Mutations at the interface between a nanobody and a DUF1818 protein

The starting design is a 124-residue nanobody that lies across a helix and a neighbouring strand of a DUF1818 domain-containing protein from Synechococcales. All structures and outcomes described here are model predictions, not experimental findings. Residues are numbered sequentially along each chain, without an antibody numbering scheme.

Target sequence: MIQQEGPGWRLARDLRRNGFPFLIGGEFWAVELTEMEAKGLHALLIGLDQQHKLIRDQLMEEESITLELDQQEWWGCLEGTRDRWGLQVVLQGNGMQRRGLEGSWPPPAAQAFLAALRTVWD

Starting design: EVQLVESGGGLVRAGGSLRLSCAASLRTSTFSIYAVGWFRQDPGKEREFVAAISWDGSATSYPDSVKGRFTISKDNARNAVYLQMNNLKPEDTAVYYCAVLLRREDSSIIRSYWGQGTQVTVSS

Modelled complex:
Amino acid sequence: MIQQEGPGWRLARDLRRNGFPFLIGGEFWAVELTEMEAKGLHALLIGLDQQHKLIRDQLMEEESITLELDQQEWWGCLEGTRDRWGLQVVLQGNGMQRRGLEGSWPPPAAQAFLAALRTVWD
Amino acid sequence: EVQLVESGGGLVRAGGSLRLSCAASLRTSTFSIYAVGWFRQDPGKEREFVAAISWDGSATSYPDSVKGRFTISKDNARNAVYLQMNNLKPEDTAVYYCAVLLRREDSSIIRSYWGQGTQVTVSS
């Protein structure tokens, strides 16, 4: 079992939990994810971080930008400045077996959560 | 709506040079190119940032690992971006991906598009 948390974010992985081994959350919300949903979220957030790196050095310090990405059944958005940004994510429900869900992290929790998520499979 | 085609990869000796090209084809006029760049990836790892250039050419960005050896450039007439790689080292071996950031004309929202990648192998 892996548990990591900080101000405004939480991440847990417990392989003893059938079907939904992942827990993610913010200050006032938490949701459980399947392994495949967590891998999709990881790919989404890495992609948003990569988009930000492509533009970061040309932003003025207080200039804000909004980046979005679709990855599998996830939609995500990164909004903020060169060094301070938040994340919003939506798992698209299909009206059948997959439920929809939404989560968000303000700065600096967004960056800390992404850093934790990068290592959760180690 | 966007097609990206990389070329120029291959096998080269350490100390050598390669020039990568990425041609972008936009199928609709509702998007404009905001920035372009290159990433590289070893198997099983995250893509690593290599270079970026703003579409107006006013800003370039490189990590320390390639600064001084790699140069990004663009040709607006051909919708093409290039990566000149000099003094190549074995640790530069990777699949290199072109990426483009597009802005929809009626929105402030920016999205990325990626090519399929081109292999660069640097032998000692």

The binder's framework residues F39, F49 and W114, with L101 of CDR3, cover the target helix from Q50 to I55. Binder I110, also in CDR3, rests on target I65 and L67 and pairs its backbone with T66 and E68 of the strand. Binder E46 forms a salt bridge with target R118.

The first variant, I109E in CDR3, ranks far worse than the start, which remains the working design. The isoleucine lies against target E68, so a glutamate could bring like charges together, although the model finds no reliable pose in which to check this.

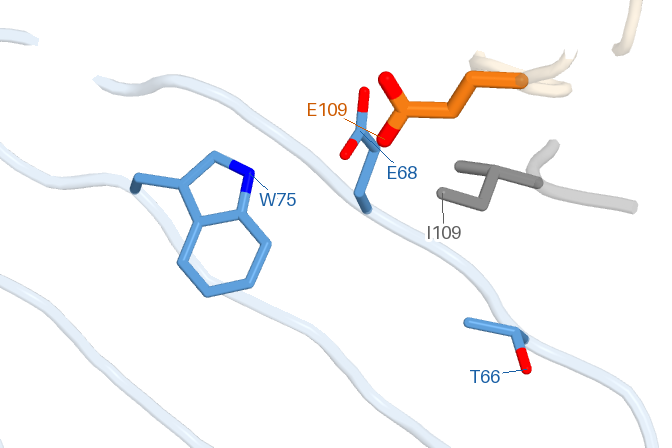
I109E laid onto the earlier pose near target T66, E68 and W75, with the old side chain gray, the new one orange and target residues blue. In every panel, a dashed line is a polar contact in that particular model; the text goes by what most predictions agree on, which may be fewer bonds.

The CDR3 mutations S108N, R111K and S112G together improve predicted binding and are carried forward. Position 108 only grazes target T66, before and after. K111 keeps the arginine's salt bridge to target D70 but not that to E68, and G112 gives up the serine's hydrogen bond to target Q51. Glycine may let the loop sit closer, but this variant cannot apportion the credit.

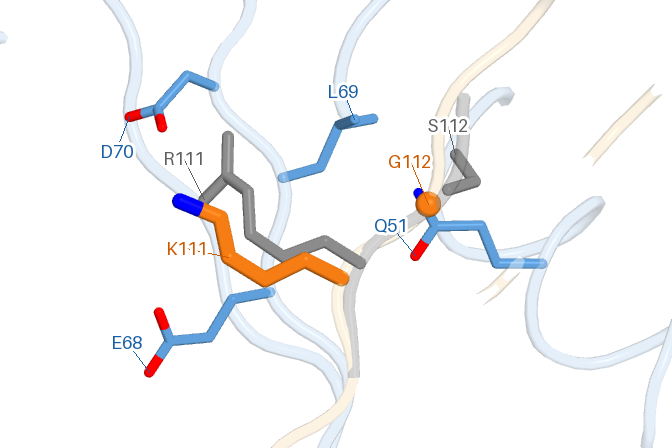
R111K and S112G beside target Q51, E68, L69 and D70.

Combining G37V in CDR1 with K111L and G112R makes binding far less likely, by the model. Leucine cannot keep the salt bridge to target D70, and both glycines, one near target L54 and the other near Q51, acquire side chains. Lost charge and crowding are both plausible causes, but no dependable pose emerges.

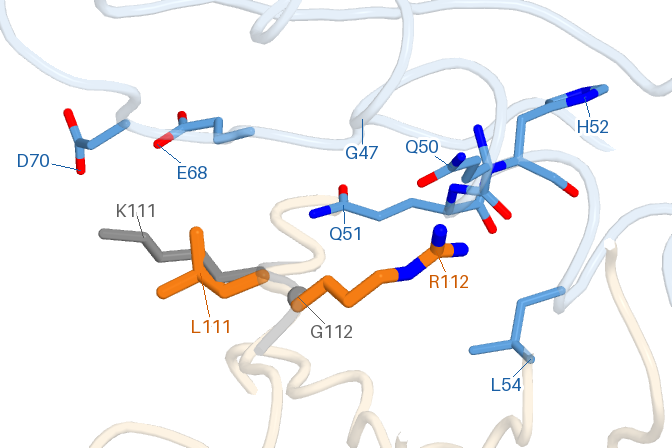
K111L and G112R laid onto the earlier pose, with target residues including Q51, E68 and D70.

A variant carrying S61D, A99L and G112S ranks far lower. Binder S61, in CDR2, hydrogen bonds to target D57, which an aspartate might repel. The other mutations add bulk near target L54 and Q51. The model cannot place this variant with confidence, and the effects cannot be separated.

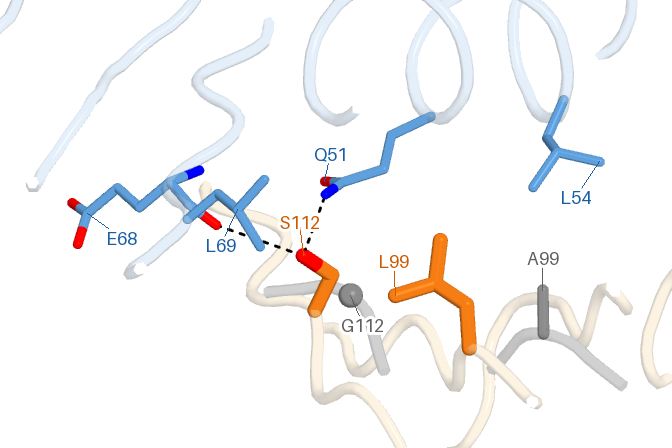
G112S and A99L with target Q51, L54, E68 and L69.

S54A in CDR2 leaves predicted binding essentially unchanged and is not kept. Serine and alanine both merely brush target Q58, suggesting that the hydroxyl contributes little.

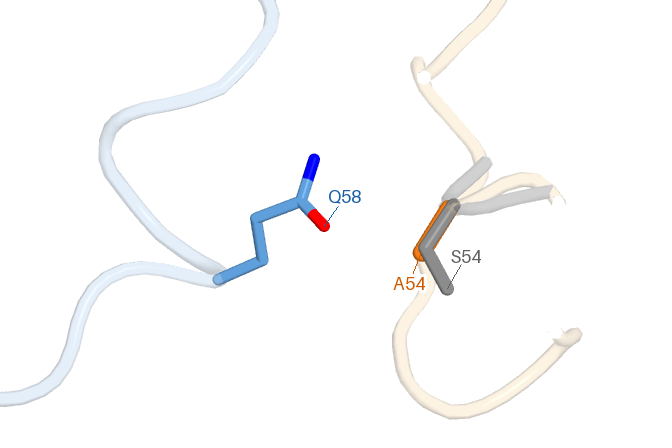
S54A beside target Q58.

G112S alone is far inferior by the score. The restored serine again packs against target Q51 and hydrogen bonds to it, but binder R47 loses its backbone hydrogen bond to target Q50. This isolates the value of glycine in the working design, and suggests that even a small side chain here disturbs the fit elsewhere.

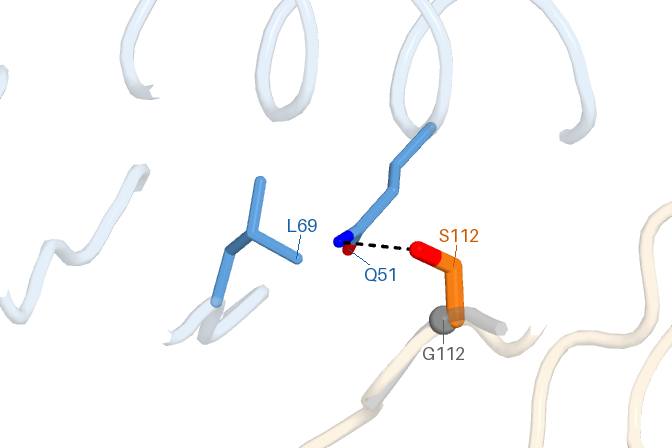
G112S with target Q51 and L69.

With V36Y in CDR1, predicted binding is greatly reduced. The valine makes only marginal contact with target L54. A large aromatic ring may disrupt the binder's own packing, though there is no trustworthy pose to show it.

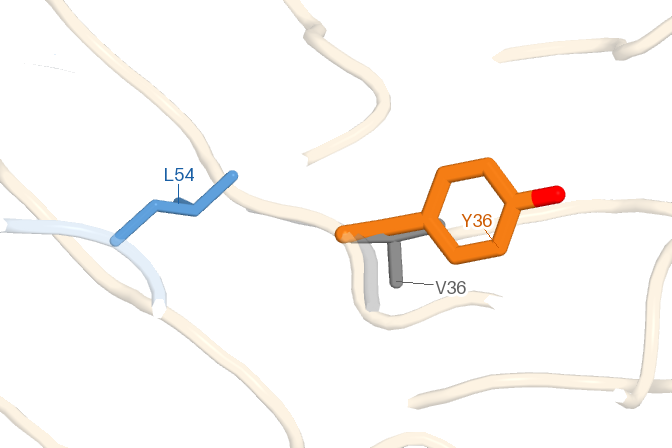
V36Y laid onto the earlier pose near target L54.

T28N, also in CDR1, ranks higher and joins the working design. Neither residue contacts the target consistently. Elsewhere, binder N108 gains a backbone hydrogen bond with target T66, while binder S61 loses its bond to target D57. Longer strand pairing may help, but the contacts do not explain how position 28 would cause it.

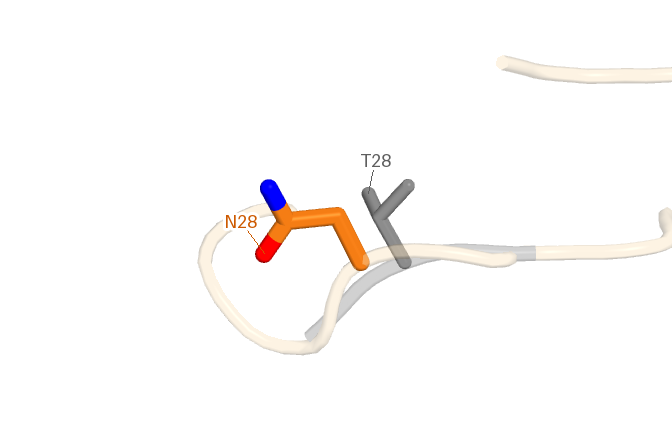
T28N, with no target residue close enough to be drawn.

Y113G in CDR3 ranks far worse than this new working design. The tyrosine's backbone hydrogen bonds to target Q51, whereas glycine holds no steady contact. The pose shifts: binder Y34 trades target I55 for a hydrogen bond to E63, and binder F39 and E46 lose their packing on target Q50 and I46. The tyrosine side chain probably helps hold the backbone in place.

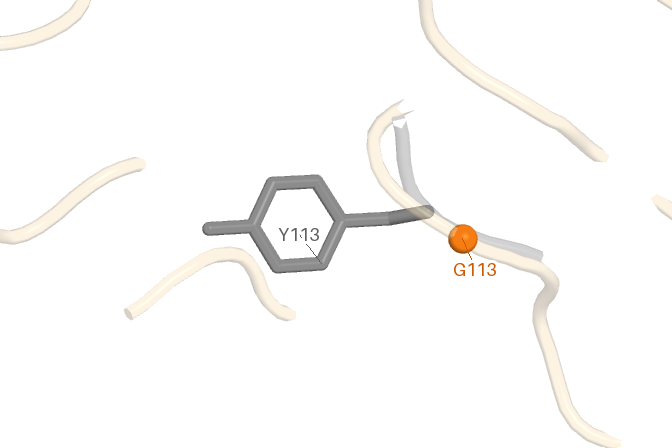
Y113G, with the old binder laid onto the new pose and no target residue near enough to draw.

I110L ranks about the same, so isoleucine stays. Leucine preserves the backbone bonds to target T66 and E68 and the packing on L67. It loses target I65, while binder I109 gains contact with target T66. Either hydrophobic shape seems acceptable.

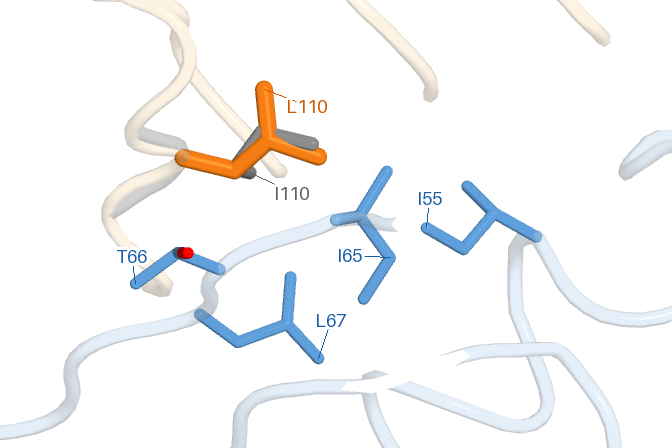
I110L among target I55, I65, T66 and L67.

The combination of V36M, R103K and E105R is less likely to bind, by the model. Position 36 loses its faint contact with target L54, and the binder adopts a different pose. Previously without steady partners, the CDR3 positions now engage another surface: K103 pairs its backbone with target A30 and E32, and R105 forms salt bridges with target E37 and E73. These contacts apparently do not make up for the original arrangement.

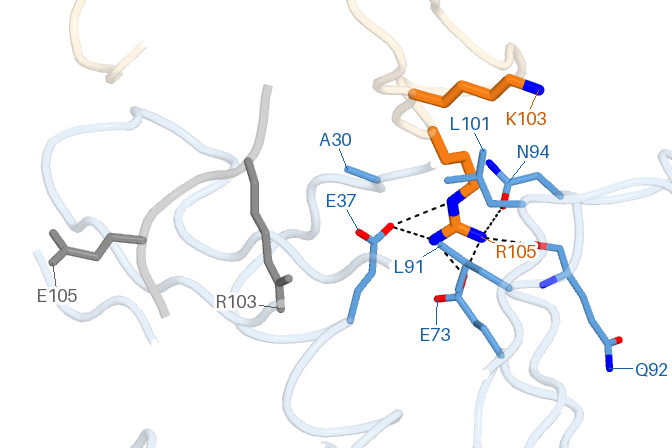
E105R and R103K, with the old binder laid onto the new pose, near target residues including A30, E37 and E73.

L101Y in CDR3 sharply reduces predicted binding. The leucine fits against target Q51, L54 and I55. Tyrosine retains L54 and I55, reaches I65 and hydrogen bonds to the backbone of Q51. However, binder G112 and Y113 lose their backbone bonds to target E68 and Q51, and binder W114 leaves target Q50, as though the larger ring props the interface open.

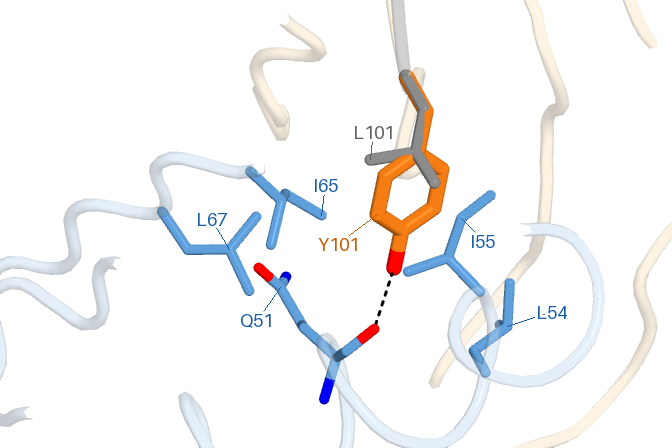
L101Y, with the old binder laid onto the new pose, among target Q51, L54, I55, I65 and L67.

G112D ranks far lower. The glycine pairs its backbone with target E68, whereas aspartate only skims Q51 and L69. Binder R47 and N108 lose their backbone bonds to target Q50 and T66, and gains at target K53, D57 and Q58 do not compensate. Charge repulsion may contribute, but the result with neutral serine points to a lack of room.

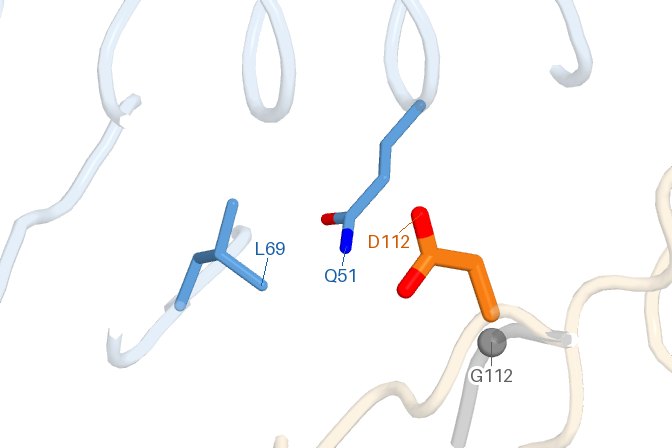
G112D, with the old binder laid onto the new pose, beside target Q51 and L69.

At the same position, G112F is far inferior by the score. The ring finds packing on target Q51 and L54, but the pose shifts, and binder positions 108, 110 and 112 lose their backbone pairing with the strand. Polar, acidic and aromatic replacements thus all fare badly, consistent with a need for glycine's small size or flexibility.

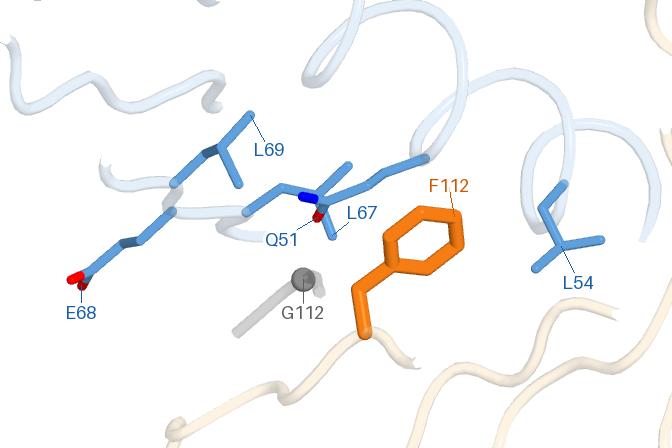
G112F among target Q51, L54, L67, E68 and L69.

I110E makes the design far less likely to bind, by the model. Glutamate keeps the backbone bonds to target T66 and E68 and touches I65, but loses L67. Binder N108, G112 and Y113 also lose backbone bonds to the target. Since leucine is tolerated, the likely problem is a charge placed on a hydrophobic patch.

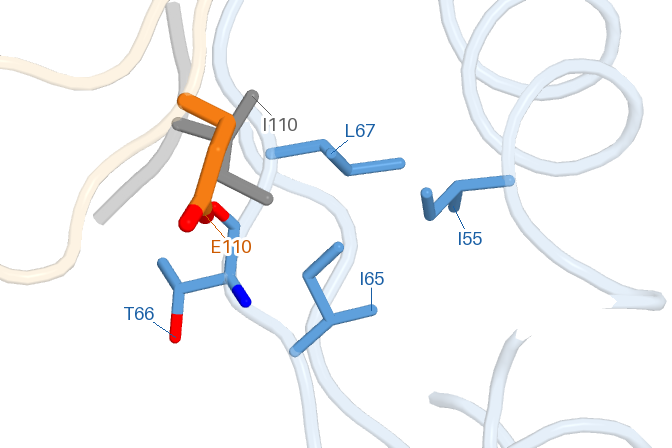
I110E among target I55, I65, T66 and L67.

S54A, now made in the design carrying N28, ranks better and is kept. Alanine packs against target Q58, which serine scarcely reaches, perhaps because a small nonpolar group suits the glutamine's aliphatic stem. The same mutation is neutral before T28N, so the gain may depend on context or partly reflect variation between predictions.

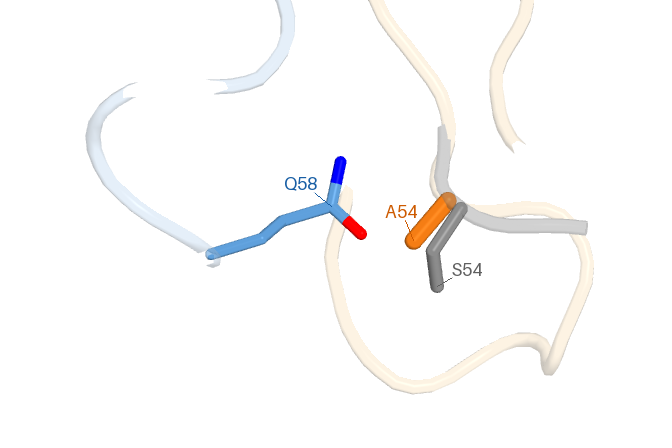
S54A beside target Q58.

The best design overall therefore carries T28N, S54A, S108N, R111K and S112G. It ranks far higher than the start, and its interface is predicted with confidence.

Final design: EVQLVESGGGLVRAGGSLRLSCAASLRNSTFSIYAVGWFRQDPGKEREFVAAIAWDGSATSYPDSVKGRFTISKDNARNAVYLQMNNLKPEDTAVYYCAVLLRREDSNIIKGYWGQGTQVTVSS

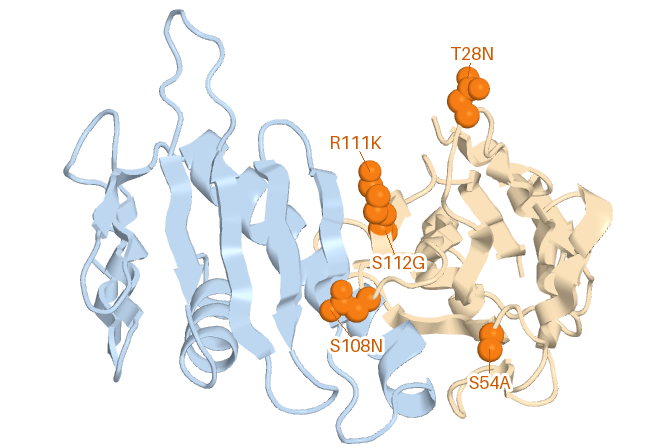
The whole final complex, with the target pale blue, the binder pale orange and side chains that differ from the start as orange spheres.

Against this target, the predictions favor a CDR3 whose backbone pairs with target T66 and E68 through binder positions 108, 110 and 112. This works best with glycine at 112 and an aliphatic residue, isoleucine or leucine, at 110. On the helix, they favor leucine at binder 101, tyrosine at 113, and the aromatic Y34, F39, F49 and W114 over target Q50 to I55. Salt bridges from binder E46 and R103 to target R118 and E63 flank this core, although neither they nor those four aromatics are tested individually. Binder N28 and A54 are also preferred, for less certain reasons. The predictions disfavor acidic residues at binder 109 or 110, a bulky ring at 36 or 101, and every side chain tried at 112. A new local contact is generally a poor trade when it costs backbone hydrogen bonds to the strand or helix.